# Substitutions in a minibinder against a PRC-barrel protein

The target is a PRC-barrel domain-containing protein from the Terrabacteria group, possibly a single domain of it. Its site consists mostly of strands, with adjoining loops and a little helix, and mixes hydrophobic side chains with arginines.

Target sequence: MTTTTTTHPDATGPVLRLRPPRPVARTRGSLHILDVRDDLSRISRANGEIVGYVDRIDVAGGPAFRARRFVPAERRFVALPSVWSADDAVDMLRF

Starting minibinder, 84 residues: SLRAYQREKLEDKRSQLVDALRGGGNLAALNEAFDFLLELQAEVERAEGEEREEMERVYEAVRREAPRVLRRLRREARRRARAR

Backbone model:
């Protein structure tokens, strides 16, 4: 007996690409780090204010990490210099 | 169509976020706006033509409201820290 197979479309708009936050969360100093995707972390203060994001970028030599923060004068998220440690990238958002 | 559905959802989100930022402008509204802007910025970079232009208009509308709210909330936080 044959059953039908359901195929789920993966063509989604920008609103549907944001995955729910994973339960894995950690702190570094006063900053809270939440992994929202395999290649993206949200960085916030203890009061919940988002101060920036950290991307993981796969390059030759291994993963690099890039902090981004909203810069009002630029009216967009601006990348800080890439580093070789996720924790170093997070540290750049303390200032 | 899929495009019409996506456009409707994008416009609904834009309206929701702009209203929230202009209204009380609290931390939750600001954080939700930042998550939205980050993801939309990535989508704009991948899009072309009219779809890109539509996303850029939504991006601008939401981002325009965020700096005033952010500055106000940071000033309030500094005042509370000093008063302790």
């Amino acid at each position: 007996m044959t059953t039908t197979t359901t195929t789920h479309p993966d063509a989604t708009g920008p609103v549907l690409r944001l995955r729910p936050p994973r339960p894995v969360a950690r702190t570094r100093g006063s900053l809270h780090i939440l992994d929202v995707r395999d290649d993206l972390s949200r960085i916030s203060r203890a009061n919940g204010e988002i101060v920036g994001y950290v991307d993981r970028i796969d390059v030759a030599g291994g993963p690099a990490f890039r902090a981004r923060r909203f810069v009002p004068a630029e009216r967009r998220f601006v990348a800080l210099p890439s580093v070789w440690s996720a924790d170093d990238a997070v540290d750049m958002l303390r200032f | 169509s899929l495009r019409a559905y996506q456009r409707e959802k994008l416009e609904d989100k834009r309206s929701q976020l702009v209203d929230a930022l202009r209204g009380g402008g609290n931390l939750a509204a600001l954080n939700e706006a930042f998550d939205f802007l980050l993801e939309l910025q990535a989508e704009v970079e991948r899009a072309e033509g009219e779809e890109r232009e539509e996303m850029e208009r939504v991006y601008e509308a939401v981002r325009r409201e965020a700096p005033r709210v952010l500055r106000r909330l940071r000033r309030e936080a500094r005042r509370r820290a000093r008063a302790r």

However plausible, all structures and binding effects here are computed, not measured. Each trial modifies the template, meaning the best design so far. Substituted residues always belong to the binder.

## Trial 1: leucine in place of Asp35, tyrosine in place of Glu43

For the Leu35/Tyr43 variant, predicted affinity is far lower than the template's. On helix 2, Asp35 forms a salt bridge with target Arg42 and hydrogen-bonds to target Tyr53, while Glu43 rests on target Pro14. The variant cannot be placed reliably, and either substitution could be responsible.

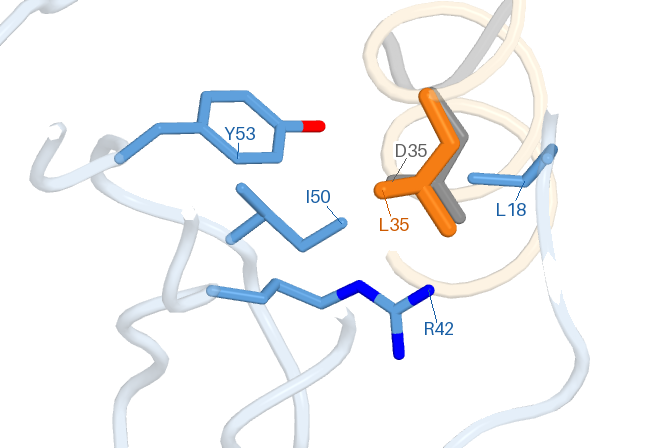
Leucine (orange) in place of Asp35 (gray), overlaid on the template's pose, with target Leu18, Arg42, Ile50 and Tyr53 (blue). Throughout, dashed lines are the polar contacts of just the one model drawn; the text goes by what most predictions agree on, which may be fewer bonds.

## Trial 2: leucine in place of Gln41, aspartate in place of Glu43

Relative to the template, Leu41 with Asp43 makes a much poorer predicted binder. Gln41 hydrogen-bonds to the backbone of target Phe77, and Glu43 meets target Pro14. The variant has no dependable pose, so the cause stays unresolved.

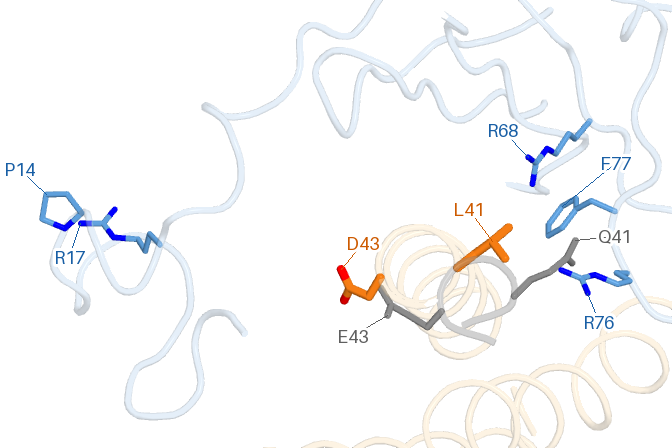
Leucine and aspartate in place of Gln41 and Glu43, with target Pro14, Arg17, Arg68, Arg76 and Phe77.

## Trial 3: aspartate in place of Glu39

Asp39 is expected to leave binding about as tight. The shorter acid keeps the salt bridge to target Arg37 but loses target Leu18, and the pose shifts. Charge may matter more than reach here. The template keeps Glu39.

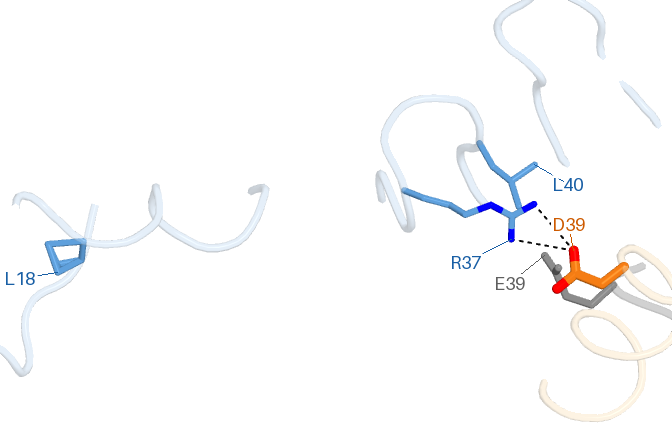
Aspartate in place of Glu39, with target Leu18, Arg37 and Leu40.

## Trial 4: glutamate in place of Asp35

Carrying Glu35, the binder is predicted to attach far less firmly. No credible complex emerges, although the charge is unchanged. The bonds to target Arg42 and Tyr53 seem to depend on aspartate's exact length.

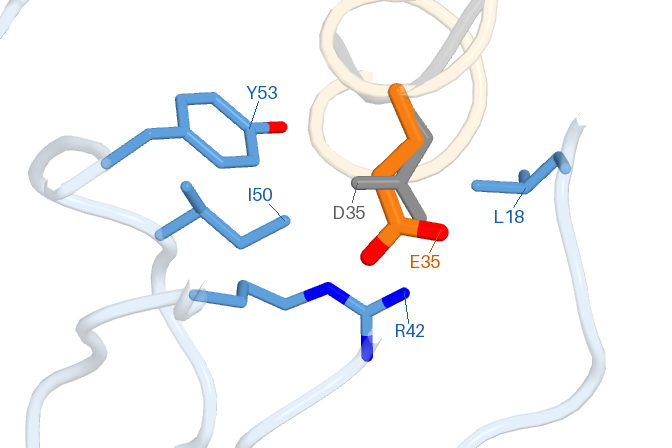
Glutamate in place of Asp35, overlaid on the template's pose, with target Leu18, Arg42, Ile50 and Tyr53.

## Trial 5: aspartate in place of Phe34

Predicted affinity for the Asp34 variant drops sharply. Phe34, on helix 2, nestles among target Ile50, Phe70 and Phe77, whereas the variant's placement is uncertain. A small acid presumably sacrifices that packing and is costly to bury.

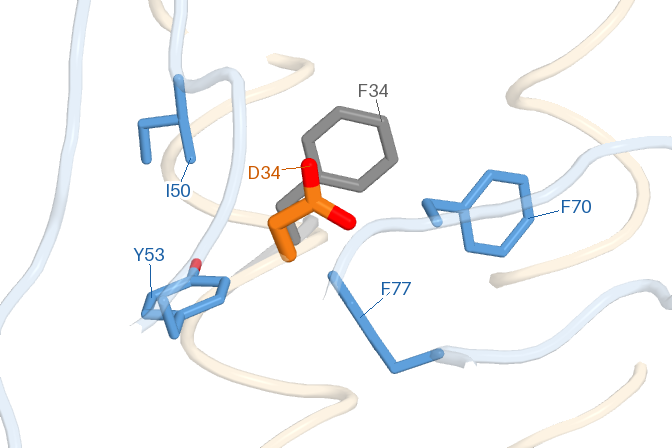
Aspartate in place of Phe34, overlaid on the template's pose, with target Ile50, Tyr53, Phe70 and Phe77.

## Trial 6: serine in place of Gln6, leucine in place of Asp35

In brief, the prediction for Ser6 with Leu35 is much worse. No reliable pose results. Gln6, on helix 1, only grazes target Ala11, so losing Asp35's bonds is the likelier cause, though this trial does not isolate it.

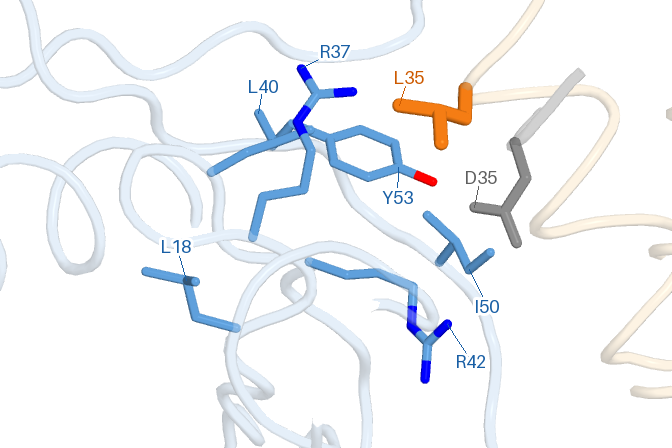
Leucine in place of Asp35, with target Leu18, Arg37, Leu40, Arg42, Ile50 and Tyr53.

## Trial 7: alanine in place of Pro67

For the Ala67 variant, computed affinity is higher than the template's. Pro67, on helix 3, lies against target Phe70 and Pro72. Alanine holds no steady contact, but binder Gln41 now packs against target Phe77, and binder Tyr59 hydrogen-bonds to target Arg75's backbone. Removing a helix-distorting proline may let the binder settle better. Ala67 joins the template.

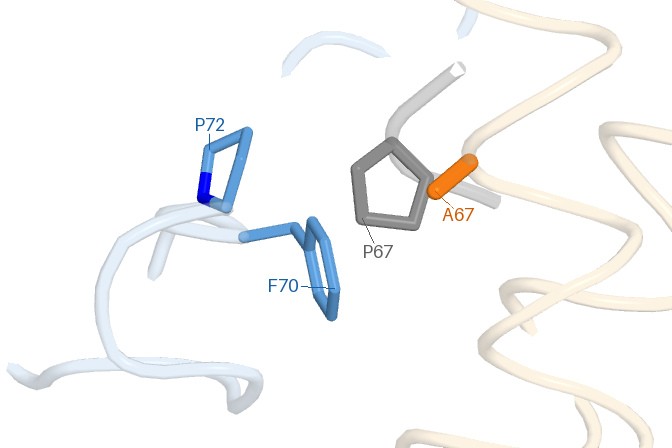
Alanine in place of Pro67, with target Phe70 and Pro72.

## Trial 8: alanine in place of Asp35, tryptophan in place of Tyr59

Relative to the template, Ala35 with Trp59 makes a far poorer predicted binder. Its position on the target is unclear. Alanine cannot bridge to target Arg42, and tryptophan may disrupt the bond from helix 3 to target Arg75. Both could contribute.

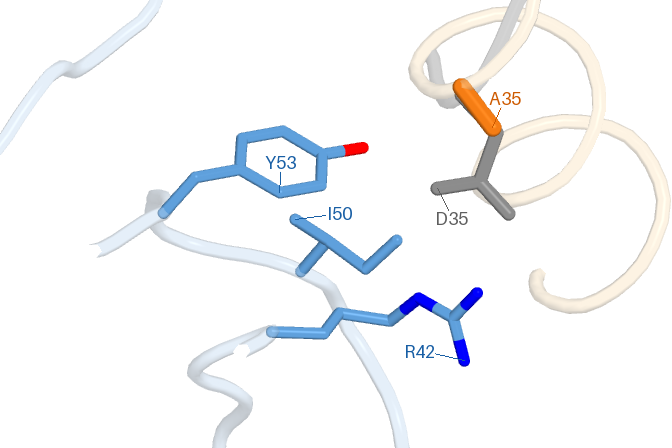
Alanine in place of Asp35, overlaid on the template's pose, with target Arg42, Ile50 and Tyr53.

## Trial 9: aspartate in place of Glu60, leucine in place of Arg74

Asp60 with Leu74 is expected to leave binding much looser. On helix 3, Glu60 pairs with target Arg75, and Arg74 with target Glu49. Shortening one partner and neutralizing the other may disturb these salt bridges, but there is no trustworthy pose to check.

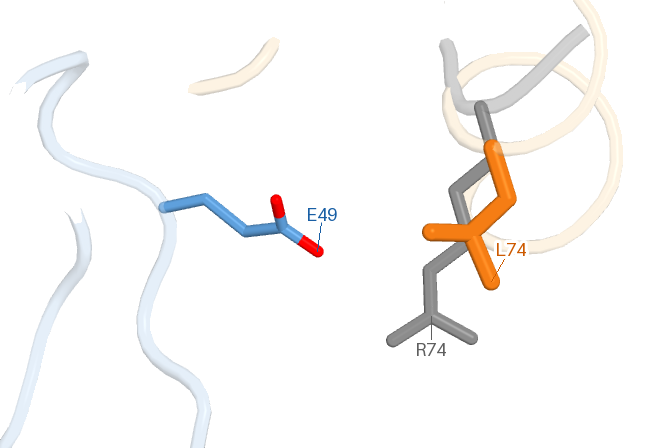
Leucine in place of Arg74, with target Glu49.

## Trial 10: aspartate in place of Ala42

Carrying Asp42, the binder is predicted to attach far more firmly. Ala42, on helix 2, has no lasting target contact, whereas aspartate forms a salt bridge with target Arg68. This apparently outweighs losing the bridge from binder Glu60 to target Arg75. Asp42 joins the template.

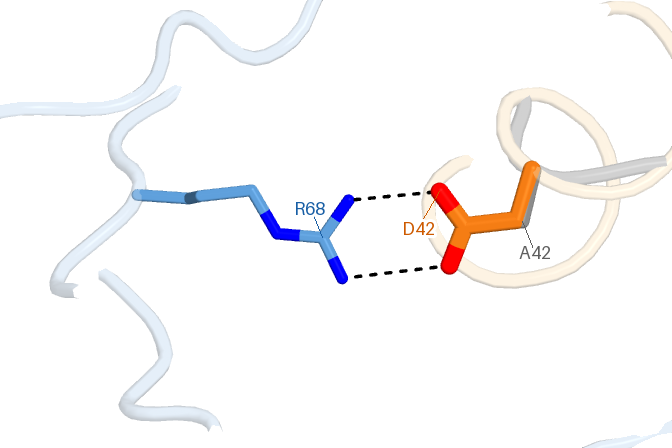
Aspartate in place of Ala42, with target Arg68 and the old binder overlaid on the new pose.

## Trial 11: leucine in place of Asp42

Predicted affinity for the Leu42 variant goes down. The salt bridge gives way to a glancing contact with target Arg68, which also loses its packing with binder Leu38. This arginine seems to prefer a polar partner.

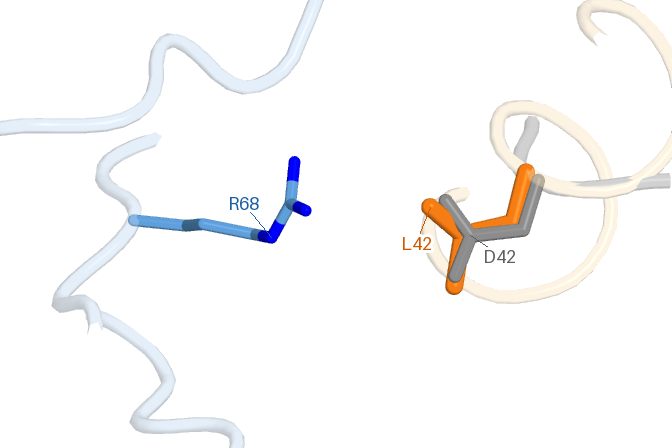
Leucine in place of Asp42, with target Arg68.

## Trial 12: histidine in place of Leu70

In a word, the prediction for His70 is neutral. Leu70, on helix 3, brushes target Glu49, and histidine hydrogen-bonds to it. The new bond may merely replace bonds to water. Leu70 stays.

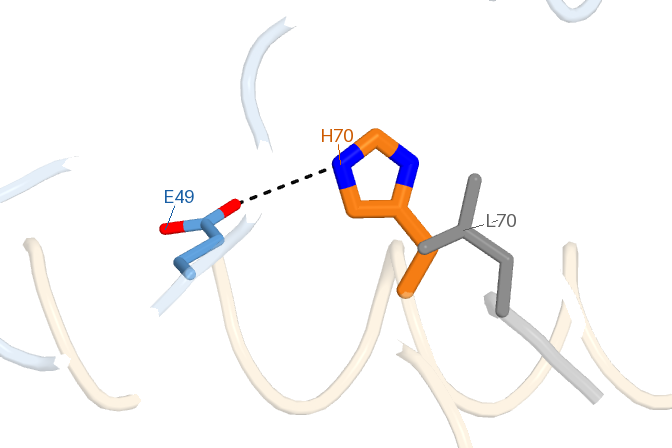
Histidine in place of Leu70, with target Glu49.

## Trial 13: tyrosine in place of Phe36

For the Tyr36 variant, modelled affinity is similar to the template's. Neither ring steadily engages the target from this helix 2 position, so the hydroxyl probably has little to add. Phe36 stays.

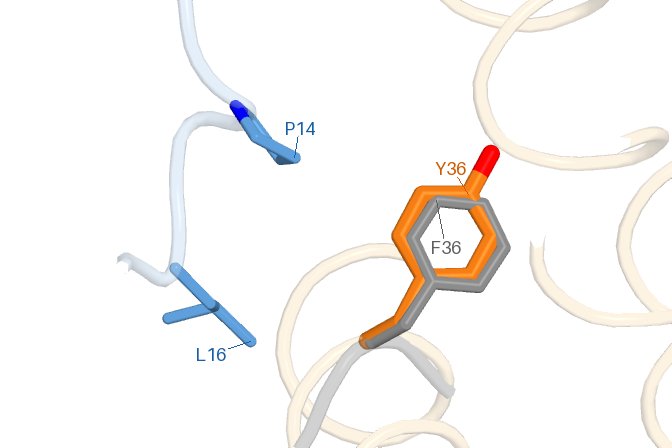
Tyrosine in place of Phe36, with target Pro14 and Leu16.

## Trial 14: isoleucine in place of Gln41

Relative to the template, Ile41 makes a roughly equivalent predicted binder. It trades glutamine's hydrogen bond and packing at target Phe77 for packing on target Arg76, which also gains a salt bridge from binder Glu56. The hydrogen bond thus appears replaceable. Gln41 stays.

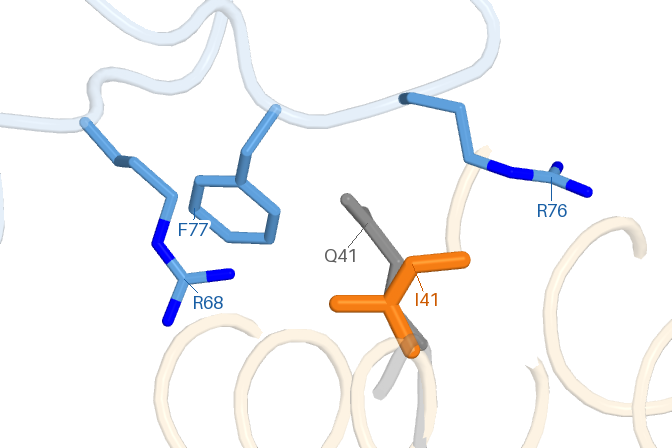
Isoleucine in place of Gln41, with target Arg68, Arg76 and Phe77.

## Trial 15: methionine in place of Leu38

Met38 is expected to leave binding about as tight. Leu38, on helix 2, sits against target Leu40, Tyr53, Arg68 and Phe77. Methionine keeps all but Leu40 in a shifted pose, suggesting that a similar hydrophobic side chain suffices. Leu38 stays.

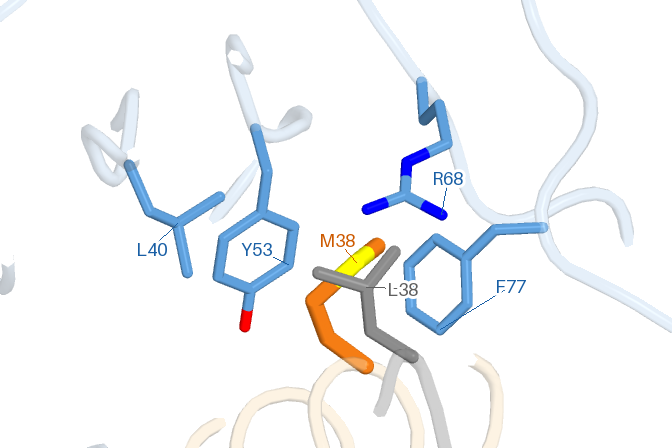
Methionine in place of Leu38, with target Leu40, Tyr53, Arg68 and Phe77.

## Trial 16: leucine in place of Lys13

Carrying Leu13, the binder is predicted to attach with similar firmness. This helix 1 position has no consistent target contact before or after, which likely explains the indifference. Lys13 stays.

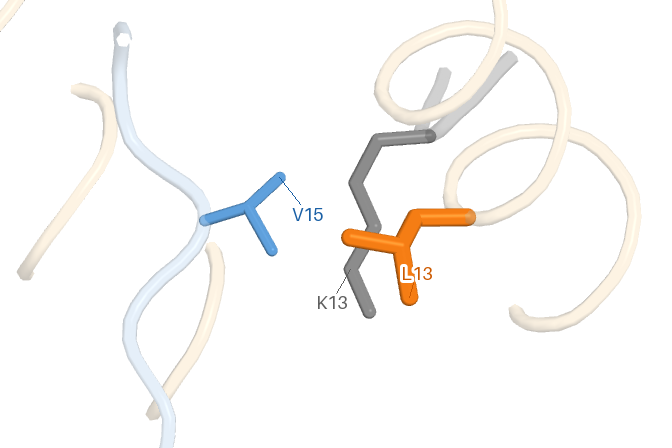
Leucine in place of Lys13, with target Val15.

## Trial 17: serine in place of Tyr59, glycine in place of Arg63

Predicted affinity for the Ser59/Gly63 variant goes up. Tyr59 bonds to target Arg75's backbone, while Arg63 leans on target Phe70 and Arg75, bringing positive charges together. Their small replacements on helix 3 only skim the target, yet binder Leu37 now reaches target Phe70 and Phe77, and binder Gln41 reaches target Arg76. Less crowding or repulsion may explain the gain, though neither substitution is isolated. Both join the template.

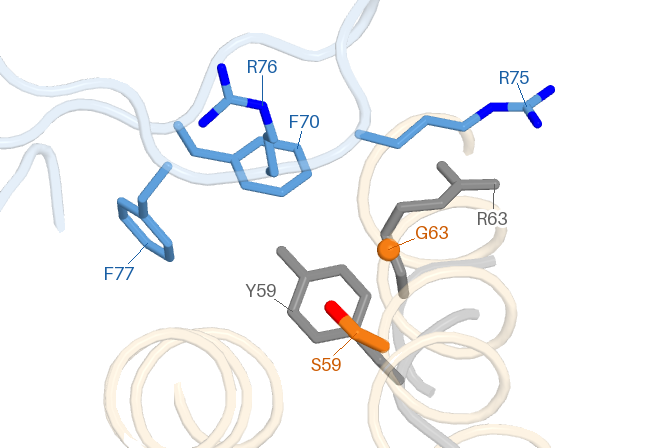
Serine and glycine in place of Tyr59 and Arg63, with target Phe70, Arg75, Arg76 and Phe77.

## Trial 18: isoleucine in place of Gly63, aspartate in place of Arg64

In a word, the prediction for Ile63 with Asp64 is worse. Isoleucine presses on target Phe70 and Arg75, and Asp64 turns a like-charge encounter with that arginine into a salt bridge. However, binder Leu37 and Gln41 lose their newly gained packing. Bulk at position 63 may hold helix 2 away, but the two effects cannot be separated.

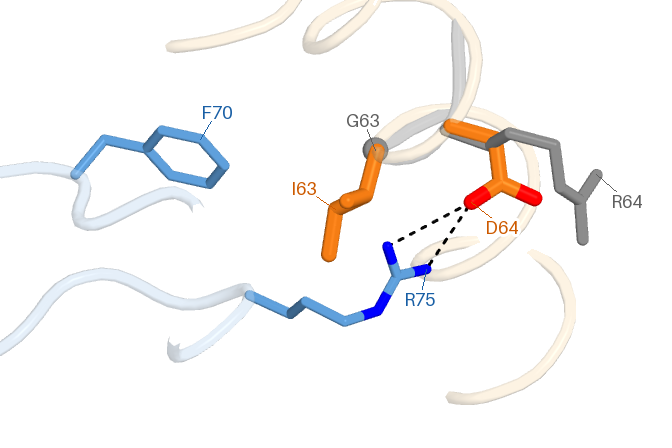
Isoleucine and aspartate in place of Gly63 and Arg64, with target Phe70 and Arg75 and the old binder overlaid on the new pose.

## Trial 19: asparagine in place of Asp42

For the Asn42 variant, computed affinity is similar to the template's. A hydrogen bond to target Arg68 replaces the salt bridge. Since alanine and leucine both rank below aspartate, a polar oxygen seems more important than a full charge. Asp42 stays.

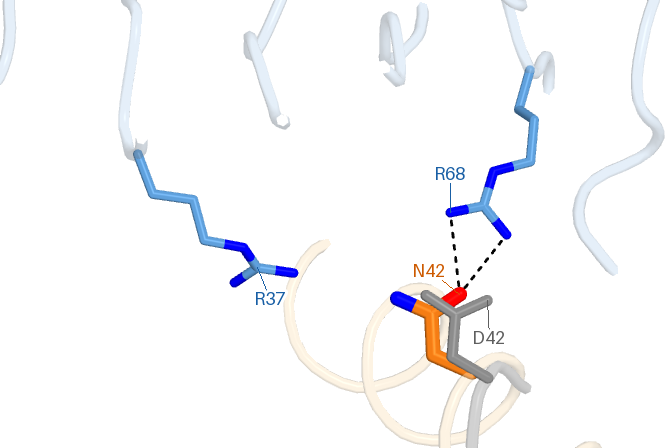
Asparagine in place of Asp42, with target Arg37 and Arg68.

## The resulting design

The best design comes from trial 17 and carries Asp42, Ser59, Gly63 and Ala67. It is predicted to bind far better than the start, with a confidently modelled interface.

Final sequence: SLRAYQREKLEDKRSQLVDALRGGGNLAALNEAFDFLLELQDEVERAEGEEREEMERVSEAVGREAARVLRRLRREARRRARAR

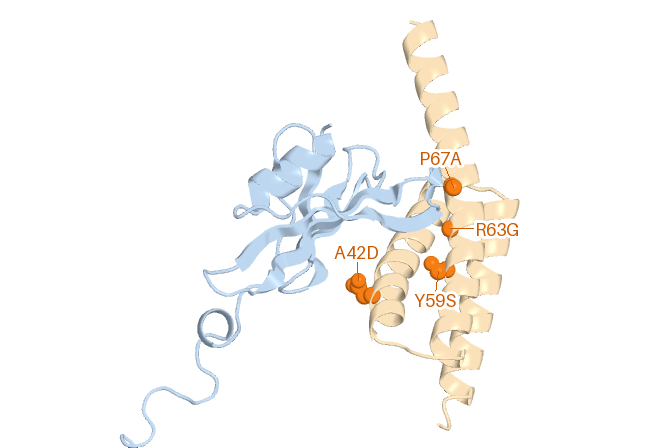
The final complex, with the target pale blue, the binder pale orange and side chains differing from the start as orange spheres.

## What this target wants

The predictions favor a hydrophobic center on binder helix 2, where Phe34, Leu37 and leucine or methionine at 38 together cover target Ile50, Tyr53, Phe70 and Phe77. Around it, they favor polar partners for the target's arginines: specifically aspartate at binder position 35 for Arg42, either acid at 39 for Arg37, and aspartate or asparagine at 42 for Arg68. Binder Leu27 and Asn31 contact the target's loop around Gly48 but remain untested.

On binder helix 3, they favor alanine over proline at 67, small residues at 59 and 63 together, and keeping the Glu60 and Arg74 combination. They disfavor an acid at 34, any tested replacement of Asp35, a nonpolar residue at 42 and, less certainly, bulk at 63.